Scientist: The binder covers a patch of helix and neighboring strand on the sulfurtransferase of Buchnera aphidicola.

The target sequence is: MDYIIMKYALIVMSSPYNEETSITAYLFAKHVIKMNHKLYSVFFFANGALHTNMKDISTNMSCNLTSKWNKLSIKFGTKLYICINSALKMGLISHKNDQNDFFSKIGLHFKLVGLGVLVKNMQKCDRVLQL

The starting minibinder is: GPIKVITVNLDAHEKGAVEDLRKKLDEAVKELQGPPRPVLIVYLRLSLNEEEKRGAEDDPVLSGIYEAQIKAMAAVKGLREILLVERAN

Predicted complex (target, then binder):
């Protein structure tokens, strides 16, 4: 049986704090890579934008999904995208035009994107799943 | 192109859940035939209890379930998904 390497994009809409599906999304992402597939990008929408809330870093080890995603991106080159409108609504950024390099200044490999960039990036993938 | 949305809710503890995923994906692909190729969006959910959440990263049972799901999705030929994101109610 032929094993075909696939490119994956994941869409995460769940909060890292109290939502089971955010943990499932990270574990699924790890297994995509473990099975020698390419995890091309992960998009964080709505409550998923809270994955970049660094004010809560000191809470505990079980709530450090942001750090886990960041390490995964550094190690494997996965693109981490945050919906610009979601970030504005959640108060994670104060202005649309201030988004460039915002996360890199605090050591995070997340980028703020709009829907056009999202669609273009997902068109490069063989599988797109919302978790 | 046409967009088909299916929801697959899998209980990680239920026997046959991966085979059910495979069958649902195969059915969805049959419904989406034709050029240009349609977009299929799949909502994949798993339920974890609190003990599983605490040990989930190293749990070989959960690891096996995720691997089987990934194999099932890789085996479905010709499927490509482009998400049109709608907030679920």
């Amino acid at each position: 049986m032929d094993y075909i390497i696939m490119k994956y994009a994941l869409i995460v809409m769940s909060s890292p704090y109290n939502e089971e599906t955010s943990i499932t999304a990270y574990l699924f992402a790890k297994h995509v890579i473990k099975m020698n597939h390419k995890l091309y990008s992960v998009f964080f929408f709505a409550n998923g934008a809270l994955h970049t809330n660094m004010k809560d870093i000191s809470t505990n080890m079980s709530c450090n999904l942001t750090s886990k995603w960041n390490k995964l991106s550094i190690k494997f080159g996965t693109k981490l995208y945050i919906c610009i409108n979601s970030a504005l609504k959640m108060g994670l950024i104060s202005h649309k035009n201030d988004q460039n390099d915002f996360f890199s200044k605090i050591g995070l490999h997340f980028k703020l994107v709009g829907l056009g960039v999202l669609v273009k990036n997902m068109q490069k993938c063989d599988r797109v799943l919302q978790l | 192109g046409p967009i088909k949305v299916i929801t697959v809710n899998l209980d990680a503890h239920e026997k046959g859940a991966v085979e059910d995923l495979r069958k649902k994906l195969d059915e969805a692909v049959k419904e989406l035939q034709g050029p240009p190729r349609p977009v299929l969006i799949v909502y994949l959910r798993l339920s974890l209890n609190e003990e599983e959440k605490r040990g989930a990263e190293d749990d070989p049972v959960l690891s096996g379930i995720y691997e089987a799901q990934i194999k099932a999705m890789a085996a479905v030929k010709g499927l490509r998904e482009i998400l049109l994101v709608e907030r679920a109610n």

How do they meet?

Colleague: The binder's third helix lies against target L27, F28, H31, V32 and M35, while its backbone hydrogen-bonds to target R127. All structures and outcomes here are computed, so they are plausible but untested. Each variant makes replacements in the template, the best binder so far.

Scientist: What does I70M/L79V do?

Colleague: It ranks lower. Binder I70 nestles among target F28, H31, V32 and M35, and the loop backbone at binder L79 bonds to target R127. The variant has no reliable pose, so neither replacement can be singled out.

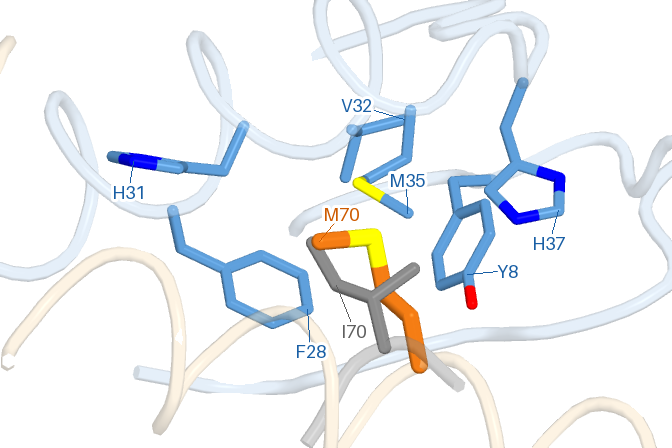
I70M near target F28, H31, V32 and M35, with the old side chain gray, the new one orange and target residues blue. Dashes in these pictures mark polar contacts in a single prediction; the discussion ignores those that don't recur across predictions.

Scientist: And L48N/I82Q?

Colleague: The calculation disfavors it. Binder L48 makes a loop backbone bond to target E20, and I82, in the third strand, grazes target Q123 and V128. Both become polar, but without a dependable pose the cause stays unclear.

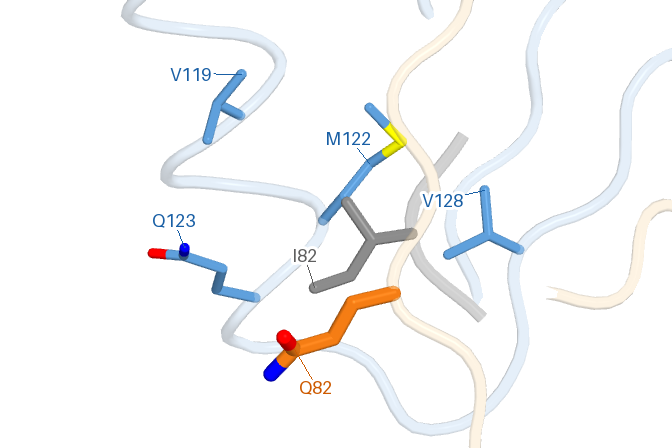
I82Q near target M122, Q123 and V128.

Scientist: What about R87A?

Colleague: The ranking hardly moves, so the template stays. Neither side chain holds a steady target contact from this third-strand position.

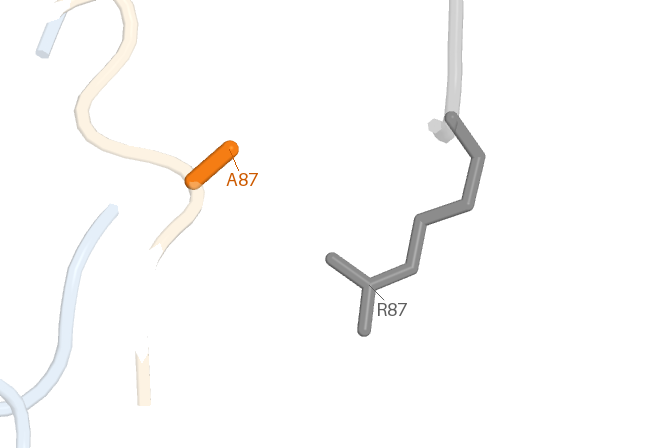
R87A, with the old binder laid onto the new pose and no target residue close enough to draw.

Scientist: How does L46Q/E67D fare?

Colleague: About level, and it is not kept. The pose shifts, and binder position 46, in the second strand, stops packing against target T24. Binder D67 loses target H31 but retains M35 and the salt bridge to K34, suggesting either acid can serve.

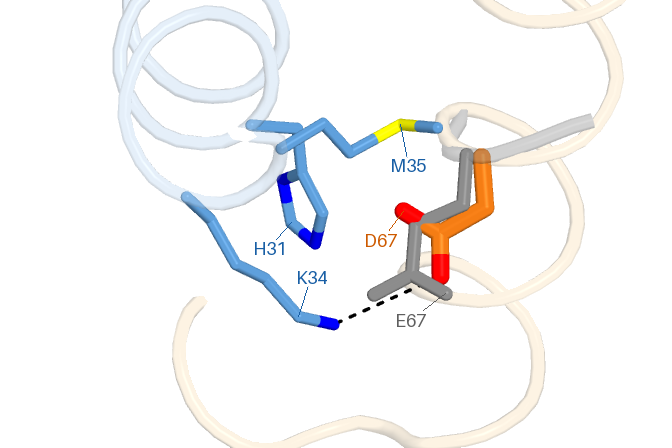
E67D near target H31, K34 and M35.

Scientist: And M73L/R80K?

Colleague: It ranks higher and becomes the template. Binder L73, in the third helix, keeps the backbone bond to target R127 but gives up methionine's packing against F28 and L129. Position 80, in the third strand, only brushes the target either way. As the pose shifts, binder Y66 reaches target F28 and binder I82 pairs backbones with target V128. That reseating may explain the gain.

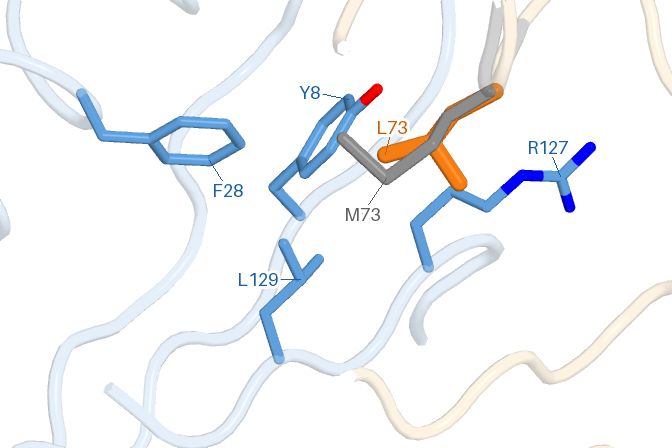
M73L near target Y8, F28, R127 and L129.

Scientist: What happens with S63Y/I70W/K80W/L84F?

Colleague: It is strongly disfavored, with no trustworthy pose. In the template, binder S63 hydrogen-bonds to target H31, I70 sits against the target helix, and L84 pairs with target V128 and Q130. The larger aromatic side chains may crowd this fit.

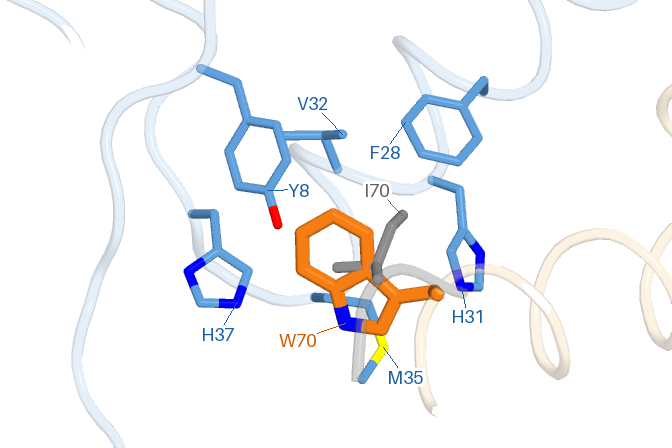
I70W near target F28, H31, V32 and M35.

Scientist: And K71R/L73F?

Colleague: This pair is expected to hurt. Binder K71 rests against target M35, and binder L73 bonds to target R127. Phenylalanine may be too bulky, but the variant cannot be placed with confidence, and arginine could also matter.

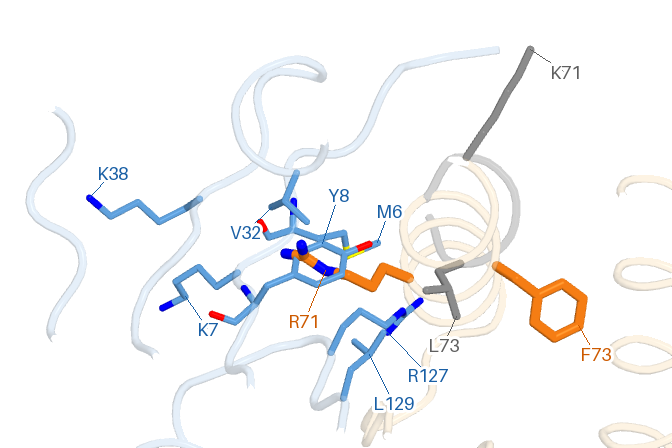
L73F and K71R, laid onto the earlier pose, near target Y8, V32, R127 and L129.

Scientist: What does G55K do?

Colleague: It is roughly neutral and is not carried forward. The loop glycine skims target I23 and L27, whereas lysine finds no lasting partner. Elsewhere, new bonds to target E20 may offset lost contacts with target V128.

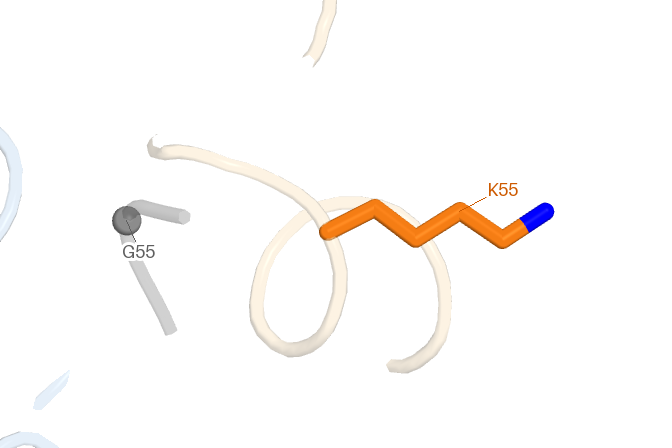
G55K, with the old binder laid onto the new pose and no target residue close enough to draw.

Scientist: How about D26E/R54K/Q69L/E81L?

Colleague: The calculation favors it, making it the template. Binder E81 hardly engages the target, but L81 pairs backbones with target D126 and V128 and lies against R127. Removing a negative charge near target D126 plausibly lets the strands meet. Binder position 26 has no steady contact, and 54 and 69 touch only lightly, though no replacement is tested alone.

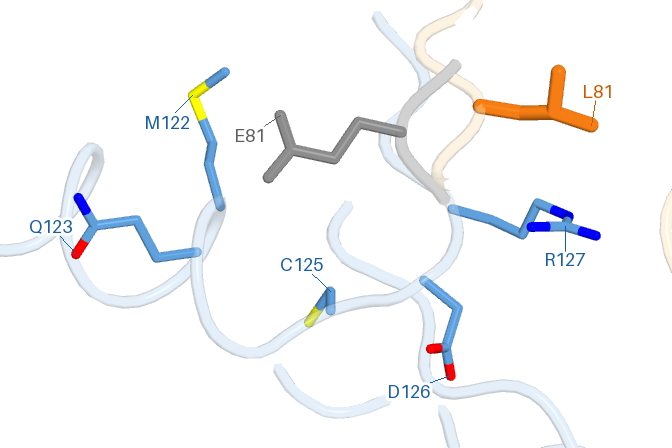
E81L near target M122, D126 and R127.

Scientist: And N49S/K80R?

Colleague: It is expected to help, and both are kept. Loop position 49 has no steady target contact either way. Binder K80 hydrogen-bonds to the target backbone at M122, Q123 and C125, and arginine retains M122 and C125. These contacts don't explain the gain.

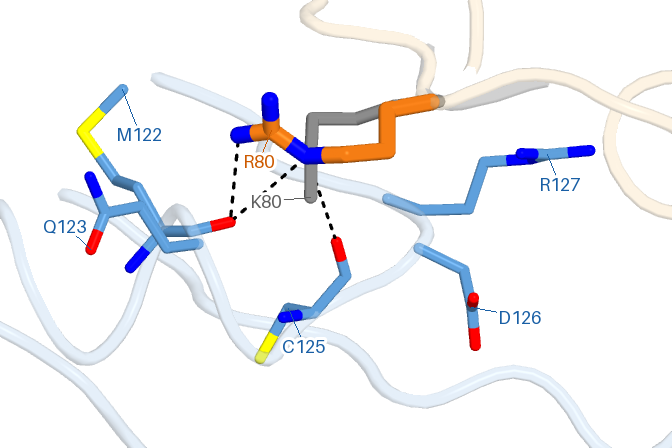
K80R near target M122, Q123 and C125.

Scientist: What about E27A/L73M?

Colleague: It ranks far lower. Methionine keeps leucine's contacts and adds target Y8, but binder R37 loses its salt bridge to target D126. Methionine may disturb the seating, although E27A, in the first helix and without target contacts, could affect the binder's fold.

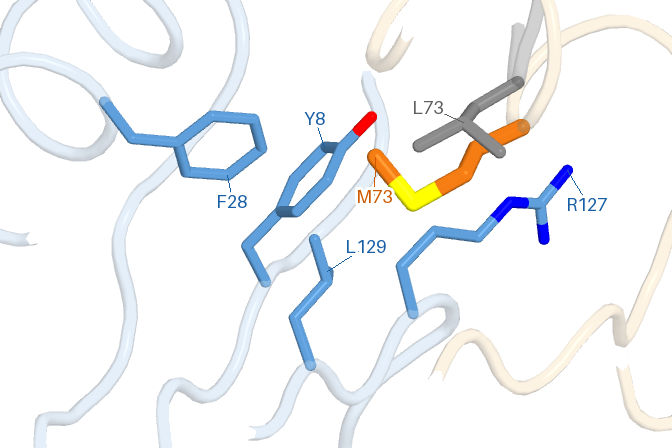
L73M near target Y8, F28, R127 and L129.

Scientist: And L73M/K77P?

Colleague: It is predicted to weaken binding greatly. Binder K77 forms a salt bridge with target D2 and leans on target I4; proline loses both and constrains the loop. Methionine adds target Y8 and F28, yet the pose shifts and binder R37 again loses its bridge. More local packing need not mean a better overall fit.

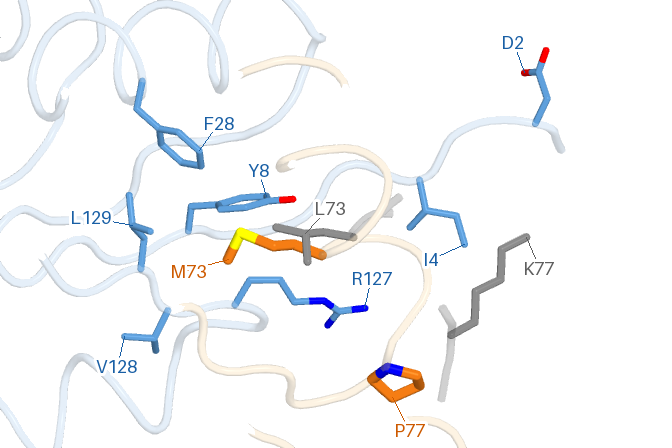
L73M and K77P near target D2, I4, Y8, F28 and R127.

Scientist: How does R37E/G55K fare?

Colleague: It falls far below the template. Reversing the charge at binder loop position 37 removes the bridge to acidic target D126, and binder K55 again finds no partner. Since G55K alone is neutral in an earlier template, R37E is the likelier cause.

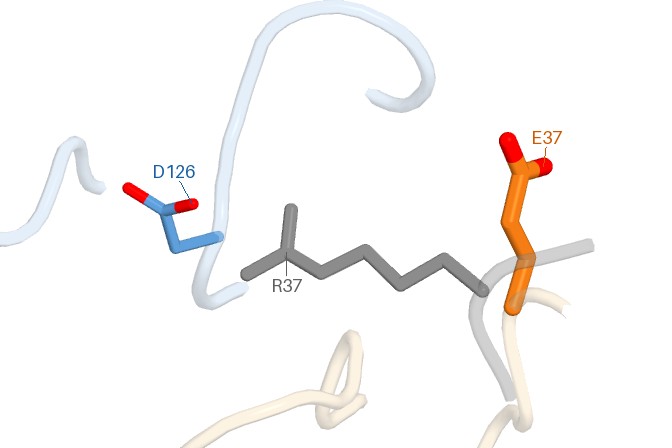
R37E near target D126.

Scientist: And R87L?

Colleague: It ranks higher and joins the template. Arginine only grazes target E20, T21 and T24, whereas leucine packs against E20 and T24. Its nonpolar branch probably fits their carbon atoms. Alanine, neutral in the starting design, may be too short to do so.

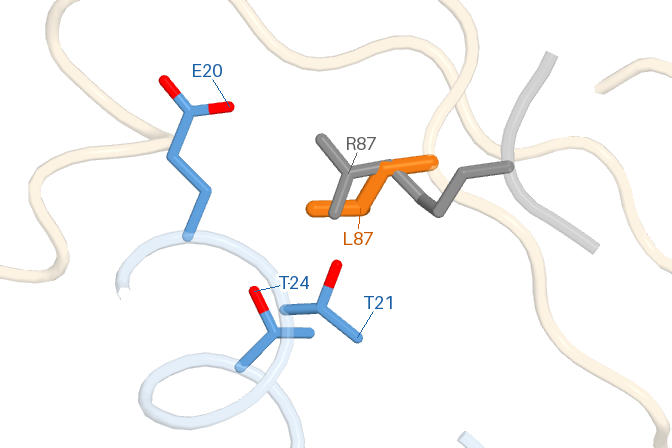
R87L near target E20, T21 and T24.

Scientist: What does R37N/R80Y do?

Colleague: The calculation strongly disfavors it. Binder N37 loses the bridge to target D126. Binder Y80 trades arginine's bonds to the target backbone at M122, Q123 and C125 for contacts with V128 and Q130, and the pose shifts. Losing both arginine anchors may outweigh the new packing.

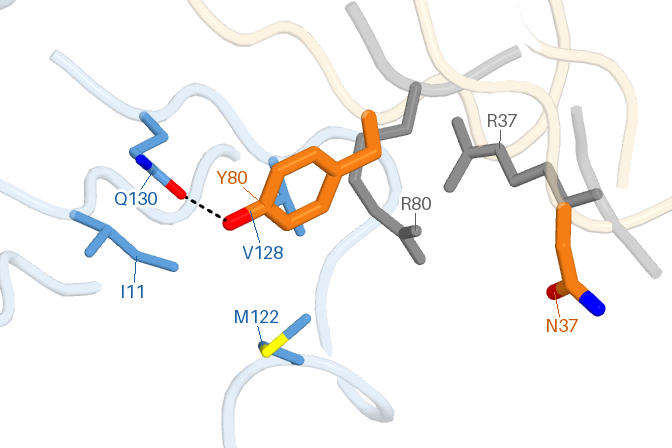
R80Y and R37N, with the old binder laid onto the new pose, near target M122, V128 and Q130.

Scientist: And V76E/L79K?

Colleague: It is expected to hurt badly. Both loop positions keep their backbone bonds to target R127, so their own contacts don't explain it. Elsewhere, binder R37 loses target D126 and binder L87 loses target E20. Perhaps the nonpolar side chains help hold the loop in shape.

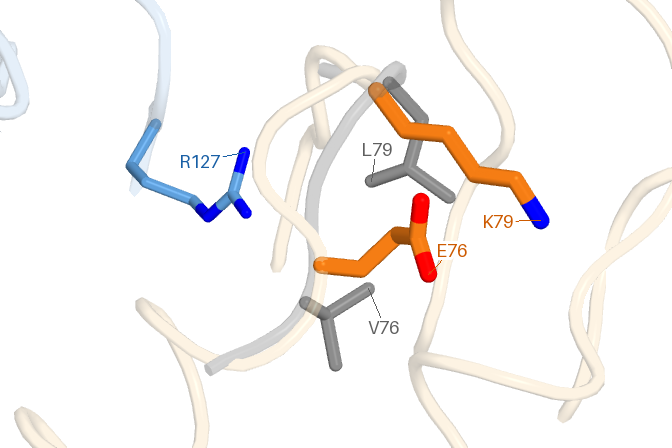
V76E and L79K near target R127.

Scientist: Which design is best overall?

Colleague: The template carrying D26E/N49S/R54K/Q69L/M73L/E81L/R87L, with arginine restored at 80. It ranks far above the start.

Its sequence is: GPIKVITVNLDAHEKGAVEDLRKKLEEAVKELQGPPRPVLIVYLRLSLSEEEKKGAEDDPVLSGIYEALIKALAAVKGLRLILLVELAN

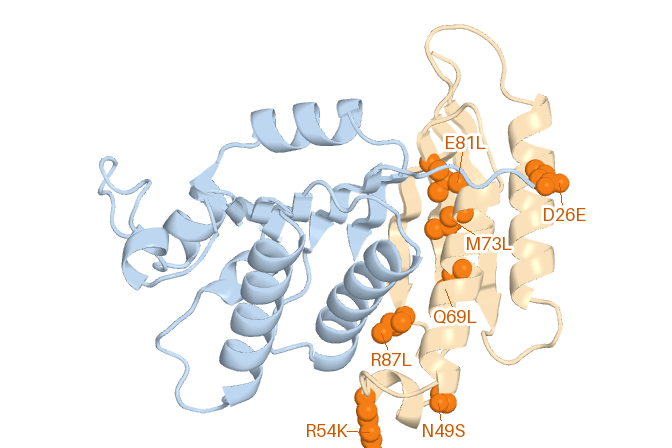
The final complex, with the target pale blue, the binder pale orange and side chains that differ from the start as orange spheres.

Scientist: What does this target want from a binder?

Colleague: The predictions favor a nonpolar helix face, with binder Y66, L69 and I70 covering the target helix from T24 to M35. Acidic binder residues at 57 and 67 meet target K30, K68 and K34. Alongside, they favor a nonpolar strand, with binder L81, L83 and V85 pairing backbones with target D126, V128 and Q130, and binder L87 reaching target E20 and T24. Basic binder residues complete the favored interface: R37 facing target D126, K77 by target I4, and R80 bonding to the target backbone.

They also favor leucine at binder 73 and nonpolar residues at 76 and 79, where the backbone holds target R127. Avoid larger side chains at binder 70 and 73, proline at 77, charges at 76 and 79, and the loss of R37, bearing in mind that these warnings come from combined replacements.